Interviewer: An aspartate near the target's N-terminus sits at the rim of this site, facing the nanobody's CDR2 loop. The target is a DUF982 domain-containing protein from Rhizobiaceae, with this sequence: MHIPDVPWSIAVSVRLQNGSEHIFHGPYDALDFLENEWPLRHGQKYHRAIRSCRAALNKMTPLAIAREDFIAACLEAGMPAKAMPPVFYTGTAGARSTR

The starting nanobody is: QVQLQESGGGLVQPGGSLRLSCAASGDISSIRSMGWYRQSPGKQRELVATINRRGITAHVYSVKGRFTISRENAKNAWYLQMNSLKPEDTGVYYCHAQRRGYPSSWGQGTQVTVSS

The predicted pose of the binder on its target:
């Protein structure tokens, strides 16, 4: 797989319907959740979030737009979202992964 | 279900090193990402580091340059290498699995004590 895993500057914590809080670090994480785990696959903001996360991964839309659309979709589905504390990203495969 | 078991904690002097391990069993394919959290006495559990399925790692700034999360897929194990340990790193360290389609899973914790 060659899809880049490009993180947001500030990750998002979402309280899922199952009671767990999950951290989403970028549009790759968000899109995987939207496509594979979303509780109801309808709603205008749900479809918008899918489009903007895909577009962001293809460098066609700013990462920040995808983040806003993902948060809006979560709120539409009754899953509150909040900003995480700041982190820095490291890794051998992803050295300087956030530019 | 996913079961997580931490190990590698102990008593160490300031400046020392420890390597924590988290062994996972059960429905491993459900794990979306792994994280290490720590809890000091009288405080809330706090995030230390995460690693996703693609190997991208994130660390809080208080451990920058000192701690490194990693994964060994062949052993279904995750690690936290802790170098240059300080007394403020003292606490119980937990591994935490974010799971796809299921509630998250926590380990039982391993004690790390940094003291003279």
């Amino acid at each position: 797989m060659h899809i880049p895993d490009v993180p947001w500057s500030i990750a998002v914590s979402v309280r899922l319907q199952n009671g767990s809080e999950h951290i989403f670090h970028g549009p790759y994480d968000a899109l995987d959740f939207l496509e594979n785990e979303w509780p109801l696959r309808h709603g205008q903001k749900y479809h918008r979030a899918i489009r903007s996360c895909r577009a962001a991964l293809n460098k066609m839309t700013p990462l920040a737009i995808a983040r806003e659309d993902f948060i809006a979709a979560c709120l539409e589905a009754g899953m509150p979202a909040k900003a995480m504390p700041p982190v820095f990203y490291t890794g051998t495969a992803g050295a300087r992964s956030t530019r | 279900q996913v079961q997580l078991q931490e190990s590698g904690g102990g008593l160490v002097q300031p400046g020392g090193s420890l390597r924590l391990s988290c062994a996972a069993s059960g429905d491993i394919s459900s794990i979306r990402s792994m994280g290490w959290y720590r809890q000091s006495p009288g405080k809330q559990r706090e995030l230390v580091a995460t690693i996703n399925r693609r190997g991208i790692t994130a660390h809080v700034y208080s451990v920058k340059g000192r701690f490194t999360i990693s994964r060994e897929n062949a052993k279904n194990a995750w690690y936290l290498q802790m170098n240059s340990l300080k007394p403020e790193d003292t606490g119980v360290y937990y591994c935490h699995a974010q799971r796809r389609g299921y509630p998250s899973s926590w380990g039982q914790g391993t004690q790390v004590t940094v003291s003279s």

How should we read what follows?

Designer: All structures and binding changes come from computation, not measurement. Numbering runs sequentially along each chain, without an antibody scheme. Each mutant is built on, and compared with, the baseline, our best design so far.

Interviewer: Assume Q98D is introduced. Is binding predicted to drop?

Designer: Yes, it's predicted to drop. In CDR3, Gln98 lies against the target's His22 and hydrogen-bonds to the backbone of neighbouring Ile23. Aspartate bonds to His22 but loses that backbone link, probably because it is shorter.

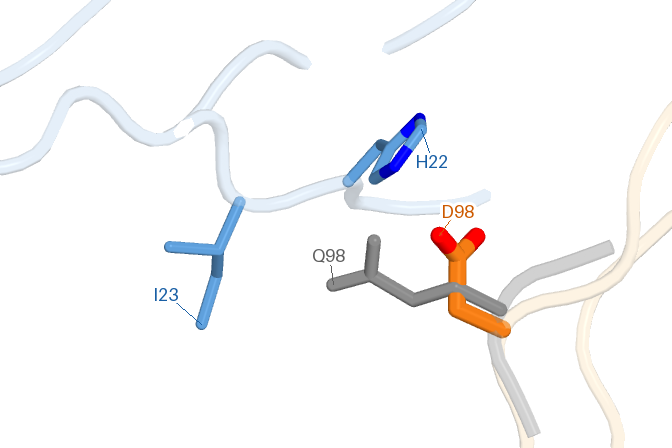
Q98D beside the target's His22 and Ile23, with the old side chain gray, the new one orange and target residues blue. Dashes in these pictures mark polar contacts in a single prediction; some don't hold up in repeat predictions, and the text doesn't count them.

Interviewer: Does H59I improve binding, or is it a liability?

Designer: Neither; it's predicted to be about neutral. This CDR2 residue pairs backbone to backbone with the target's Phe88, which isoleucine does too. His59 stays.

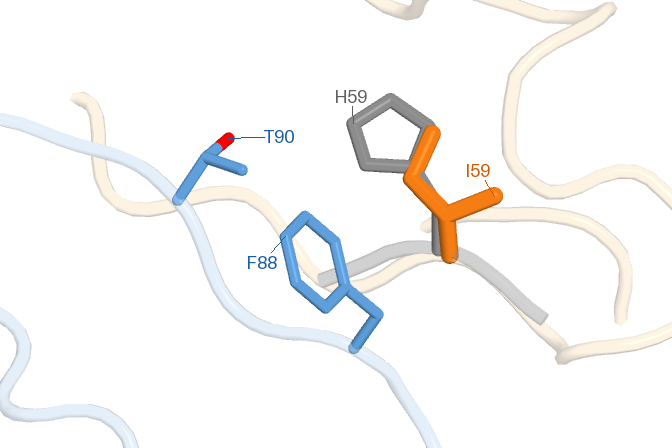
H59I near the target's Phe88 and Thr90.

Interviewer: In which direction does T57K push binding?

Designer: Upward, by prediction, so it joins the baseline. In CDR2, lysine gives up threonine's side-chain hydrogen bond to the target's Thr90 but keeps the backbone pairing. The binder's Ile56 also gains contact with the target's Thr92, which may help, though the cause isn't clear.

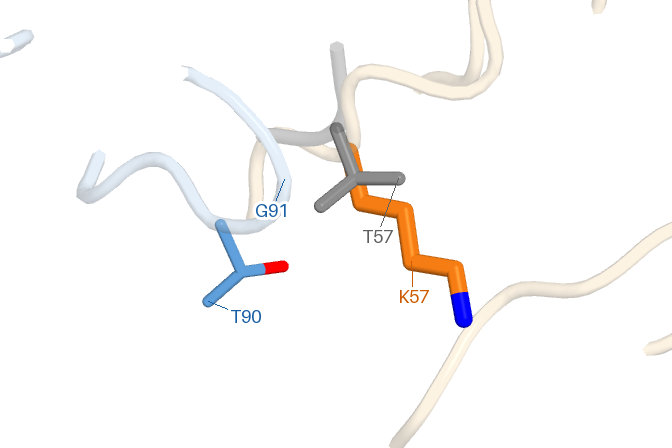
T57K near the target's Thr90 and Gly91.

Interviewer: Quick sanity check on N52S+I56G+K57A: gain, loss, or wash?

Designer: A predicted loss. CDR2 no longer holds the target's Asp5 through Asn52 and Ile56, and position 57 stops pairing with the target's Thr90. Farther away, the binder's Arg32 loses a salt bridge to the target's Asp32. Smaller side chains may leave the loop undersupported, but I can't single one out.

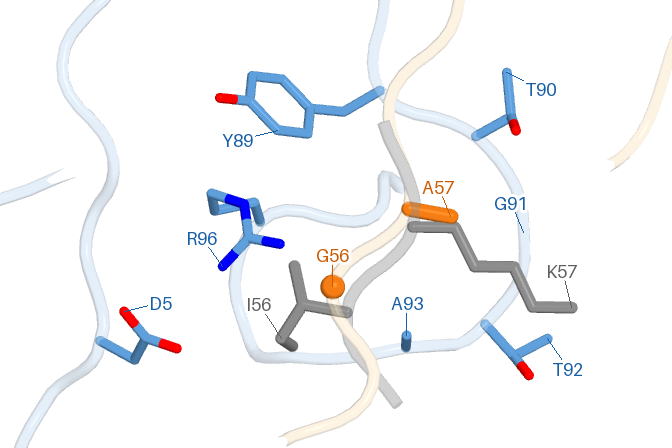
I56G+K57A with the target's Asp5 and the stretch from Tyr89 to Ala93.

Interviewer: Suppose we introduce S104P. Is binding predicted to fall?

Designer: Yes, steeply. Ser104 in CDR3 hydrogen-bonds to the target's Ser20 through both backbone and side chain. Proline, with neither an amide hydrogen nor a hydroxyl, merely rests there, which likely explains the damage. The binder's Thr50 also loses its bond to the target's His25.

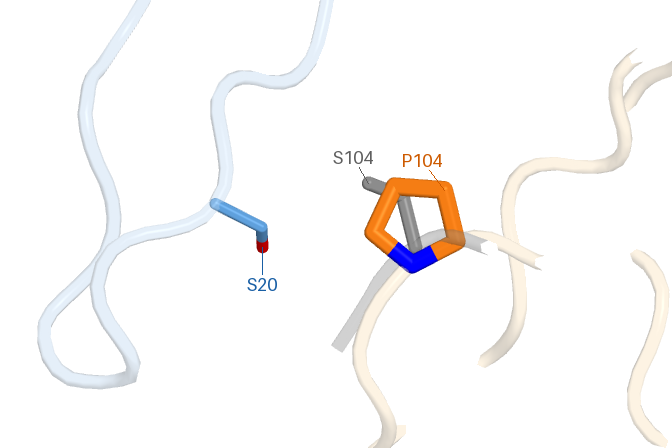
S104P beside the target's Ser20.

Interviewer: Is Q98E an improvement or a liability?

Designer: A predicted improvement, and it enters the baseline. Glutamate stays against the target's His22, though no longer hydrogen-bonded to it, and keeps the Ile23 backbone bond that aspartate loses. Length therefore seems to matter, but the contacts don't explain why it beats glutamine.

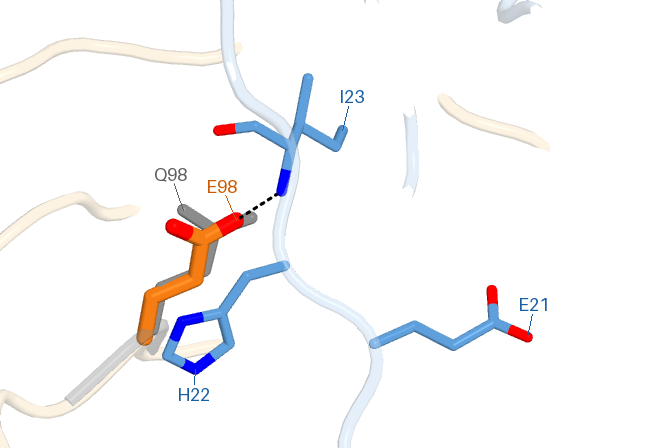
Q98E beside the target's Glu21, His22 and Ile23.

Interviewer: Which way does E98L push binding?

Designer: Sharply downward, in the prediction. Leucine touches the target's His22 and Ile23 but cannot make the side-chain hydrogen bond. The binder's Leu47, Arg54 and Pro103 also lose contacts, though its Arg32 gains a salt bridge to the target's Asp29. Position 98 appears to need polarity as well as reach.

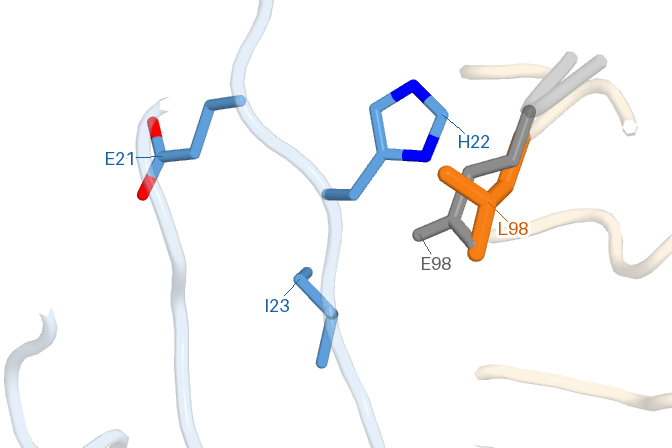
E98L beside the target's Glu21, His22 and Ile23.

Interviewer: And K57R: gain, loss, or wash?

Designer: Roughly a wash, as modelled. Both long, positive residues keep the backbone pairing with the target's Thr90, so Lys57 stays.

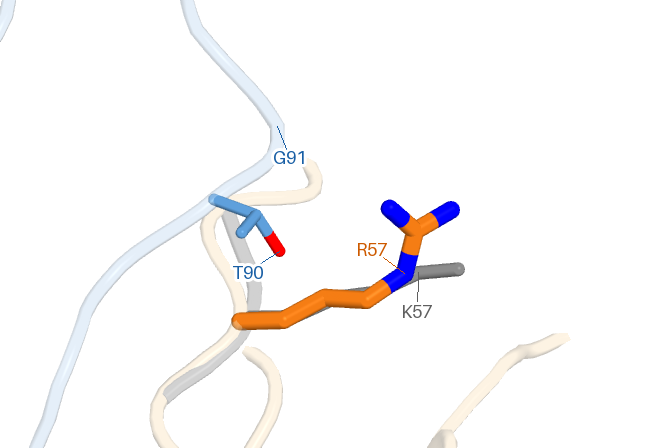
K57R near the target's Thr90 and Gly91.

Interviewer: Assume N52A+G55K+P103K goes in. Is binding predicted to drop?

Designer: Yes, heavily, and the mutant has no reliable placement, so its contacts are unknown. In the baseline, Asn52 bonds to the target's Asp5, Gly55 in CDR2 skims the target's Thr90 to Thr92, and Pro103 in CDR3 rests on its Asn18. A lost bond, crowding or changed loop shape could each contribute.

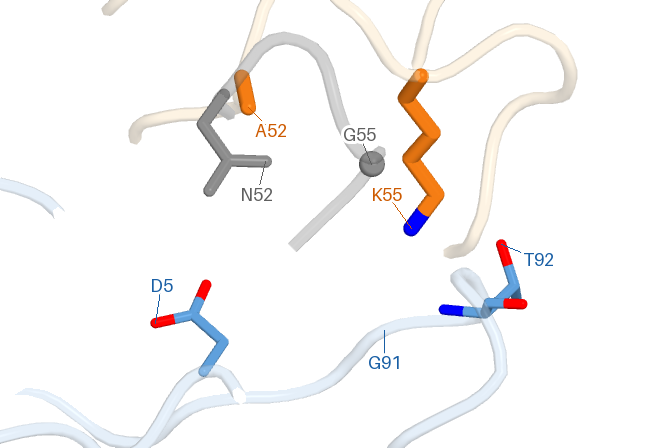
G55K+N52A laid onto the earlier design's pose, near the target's Asp5, Gly91 and Thr92.

Interviewer: Does R54P help binding, or is it a liability?

Designer: It's predicted to be a serious liability. Arg54 in CDR2 lies against the target's Tyr28 and hydrogen-bonds to its Ile3 backbone. Proline touches Tyr28 and Asp5 but loses that bond. It also removes a positive charge beside an acidic residue and may distort the loop.

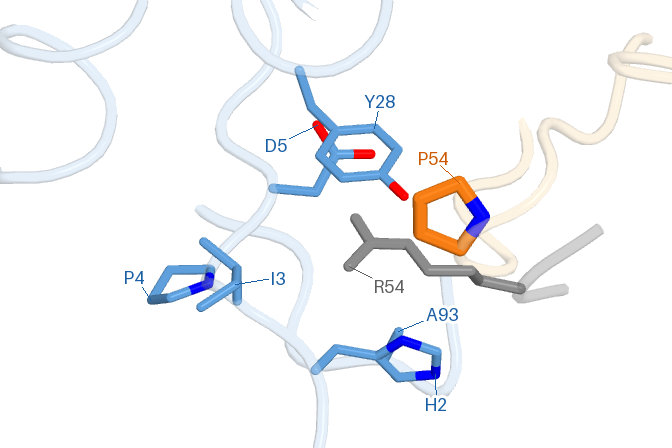
R54P near the target's Ile3, Asp5 and Tyr28.

Interviewer: In which direction does T50D+G55V+I56V move binding?

Designer: Far downward, by prediction, with no trustworthy arrangement of the complex. In the baseline, Thr50 in CDR2 bonds to the target's His25, and Ile56 touches its Asp5. Added negative charge or a branched residue replacing glycine might be responsible, but neither is isolated.

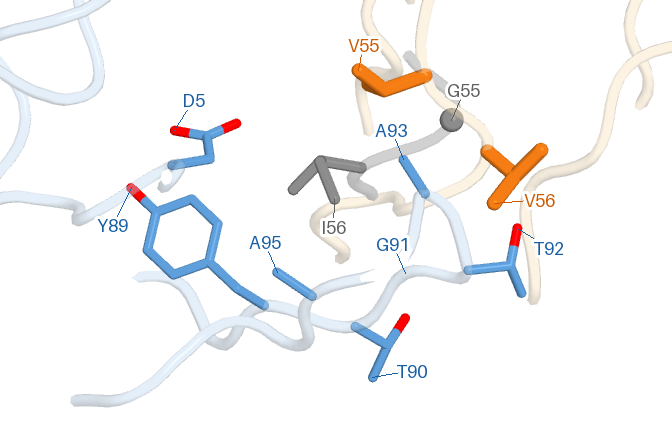
I56V+G55V laid onto the earlier design's pose, near the target's Asp5 and Tyr89 to Ala93.

Interviewer: Quick check on T50N alone: gain, loss, or wash?

Designer: A computed loss. Asparagine still bonds to the target's His25, but the binder's Arg54 lets go of the target's Ile3 backbone. Perhaps the different shape shifts CDR2.

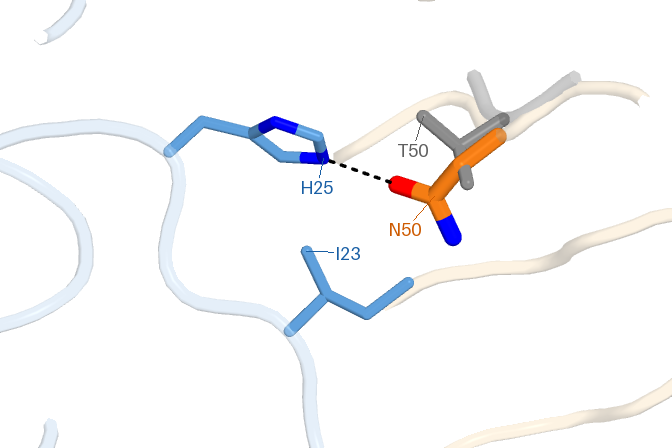
T50N beside the target's Ile23 and His25.

Interviewer: Suppose P103T is introduced. Is binding predicted to decline?

Designer: Yes, it's predicted to decline. Position 103 leaves the target's Asn18 and makes a backbone bond to its His22. The binder's Tyr102 and Ser104 gain contacts too, but Ser104 loses its backbone bond to the target's Ser20. Proline may hold CDR3 in a more favorable alignment.

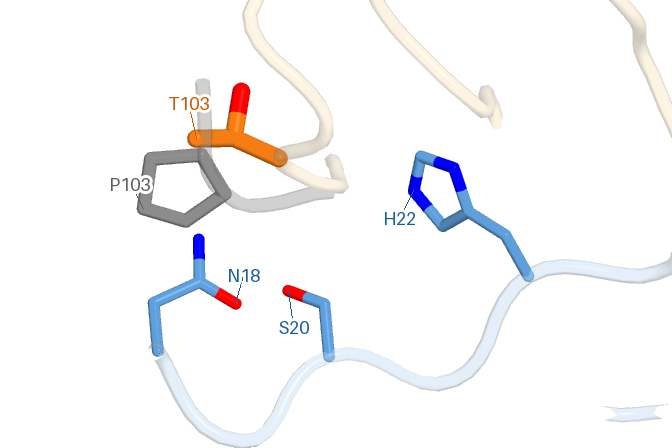
P103T near the target's Asn18, Ser20 and His22.

Interviewer: Does R53D+I56R+G101Y improve binding, or is it a liability?

Designer: It's predicted to improve binding, and becomes the baseline. Where isoleucine simply touches the target's Asp5, Arg56 forms salt bridges to Asp5 and Asp29 and lies along His25 and Tyr89. A long, positive side chain plausibly suits that acidic, aromatic patch. In CDR3, Tyr101 keeps the backbone bond to the target's Glu37 and also nestles against it. The binder's Arg32, in CDR1, gains a bridge to Asp29, while position 53 in CDR2 has no lasting contact either way. The credit can't be divided from this mutant.

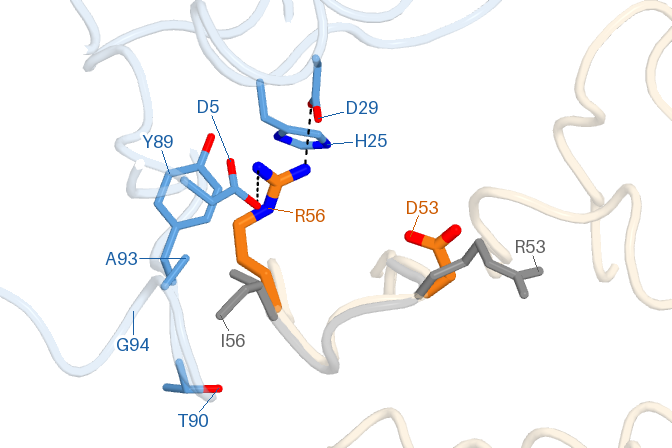
I56R+R53D with the target's Asp5, His25, Asp29 and Tyr89.

Interviewer: Where does N52D+R56S+Y102E push binding?

Designer: Downward, as modelled. Ser56 cannot make arginine's salt bridges, Asp52 loses asparagine's bond to the target's Asp5, and the binder's Thr50 releases the target's His25. Position 102 in CDR3 only grazes the target's Asn18, before and after. The shift toward negative charge probably suits this acidic surface poorly.

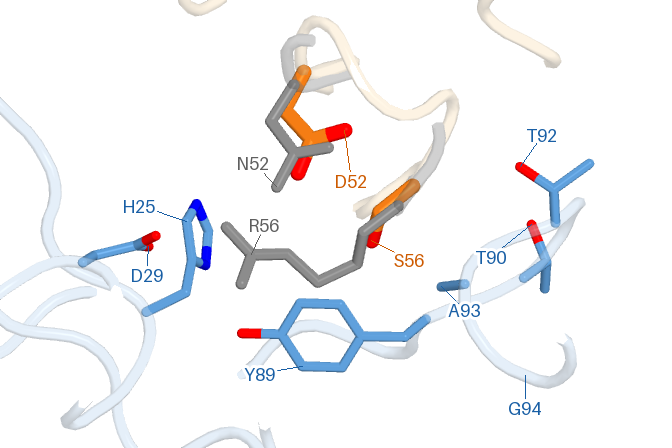
R56S+N52D near the target's His25, Asp29 and Tyr89.

Interviewer: And R56D: gain, loss, or wash?

Designer: A large predicted loss. Aspartate bonds to the target's Thr92, but the salt bridges vanish and its charge sits close to the target's Asp5, where repulsion is likely. The bond from the binder's Thr50 to His25 goes too. This single substitution supports the importance of Arg56.

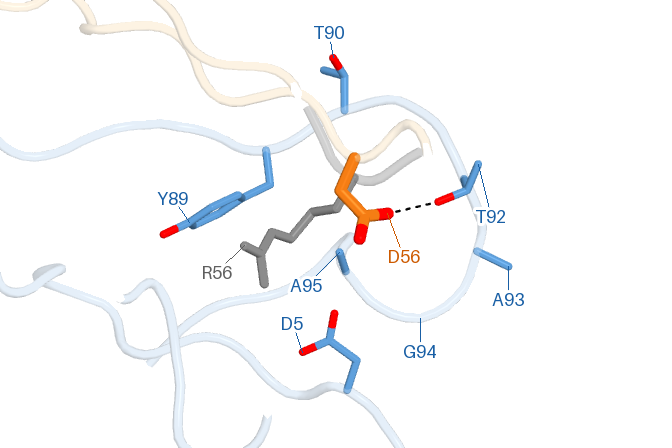
R56D near the target's Asp5, Tyr89 and Thr92.

Interviewer: Assume E98P+R100K+S104M is introduced. Is binding predicted to drop?

Designer: Yes, greatly. Across CDR3, Pro98 loses the bond to the target's Ile23 backbone, Lys100 fails to keep arginine's salt bridge to the target's Asp32, and Met104 abandons the target's Ser20. The binder's Tyr101 also loses its bond to Glu37, and its Arg32 switches from Asp29 to Asp32. Several polar anchors go together, so no one substitution takes the blame.

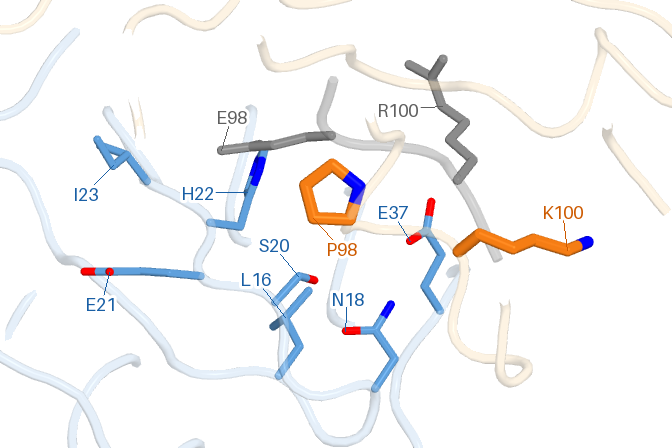
E98P+R100K near the target's His22, Ile23 and Glu37.

Interviewer: Which design comes out best overall?

Designer: The one carrying R53D+I56R+T57K+Q98E+G101Y. It is predicted to bind far better than the start, with a confidently modelled interface: QVQLQESGGGLVQPGGSLRLSCAASGDISSIRSMGWYRQSPGKQRELVATINDRGRKAHVYSVKGRFTISRENAKNAWYLQMNSLKPEDTGVYYCHAERRYYPSSWGQGTQVTVSS

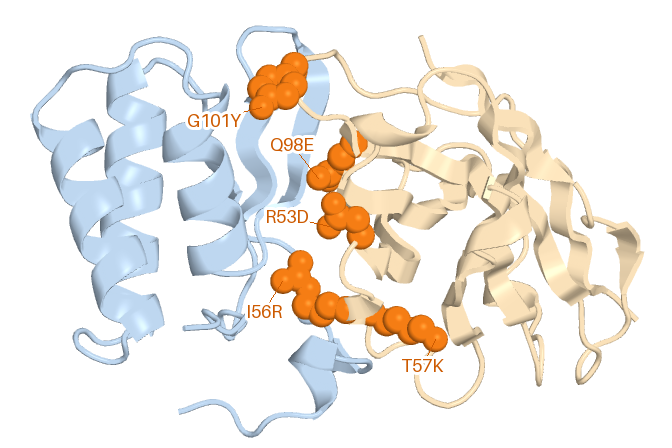
The final complex, with the target pale blue, the binder pale orange and side chains that differ from the start as orange spheres.

Interviewer: So what does this target want from a binder?

Designer: The predictions favor positive side chains facing its acidic residues: the binder's Arg54 and Arg56 at the target's Asp5, Arg56 and Arg32 at Asp29, and Arg100 at the target's Asp32.

They also favor precise hydrogen bonds along its strands. That means a polar side chain with enough reach at binder position 98, preferably glutamate, for the target's Ile23 backbone, with Ser104 for its Ser20 and Thr50 for its His25. Pro103 is worth keeping, as is Asn52 for the target's Asp5.

Binder positions 57 and 59 pair with the target's Thr90 and Phe88 through their backbones and allow some side-chain variety, with lysine or arginine preferred at 57. The framework's Leu47 and Tyr61, untested here, cover the hydrophobic surface around the target's Ile23 and Phe88.

The predictions disfavor negative charge at binder position 56, a short or nonpolar side chain at 98, and proline at 54 or 104.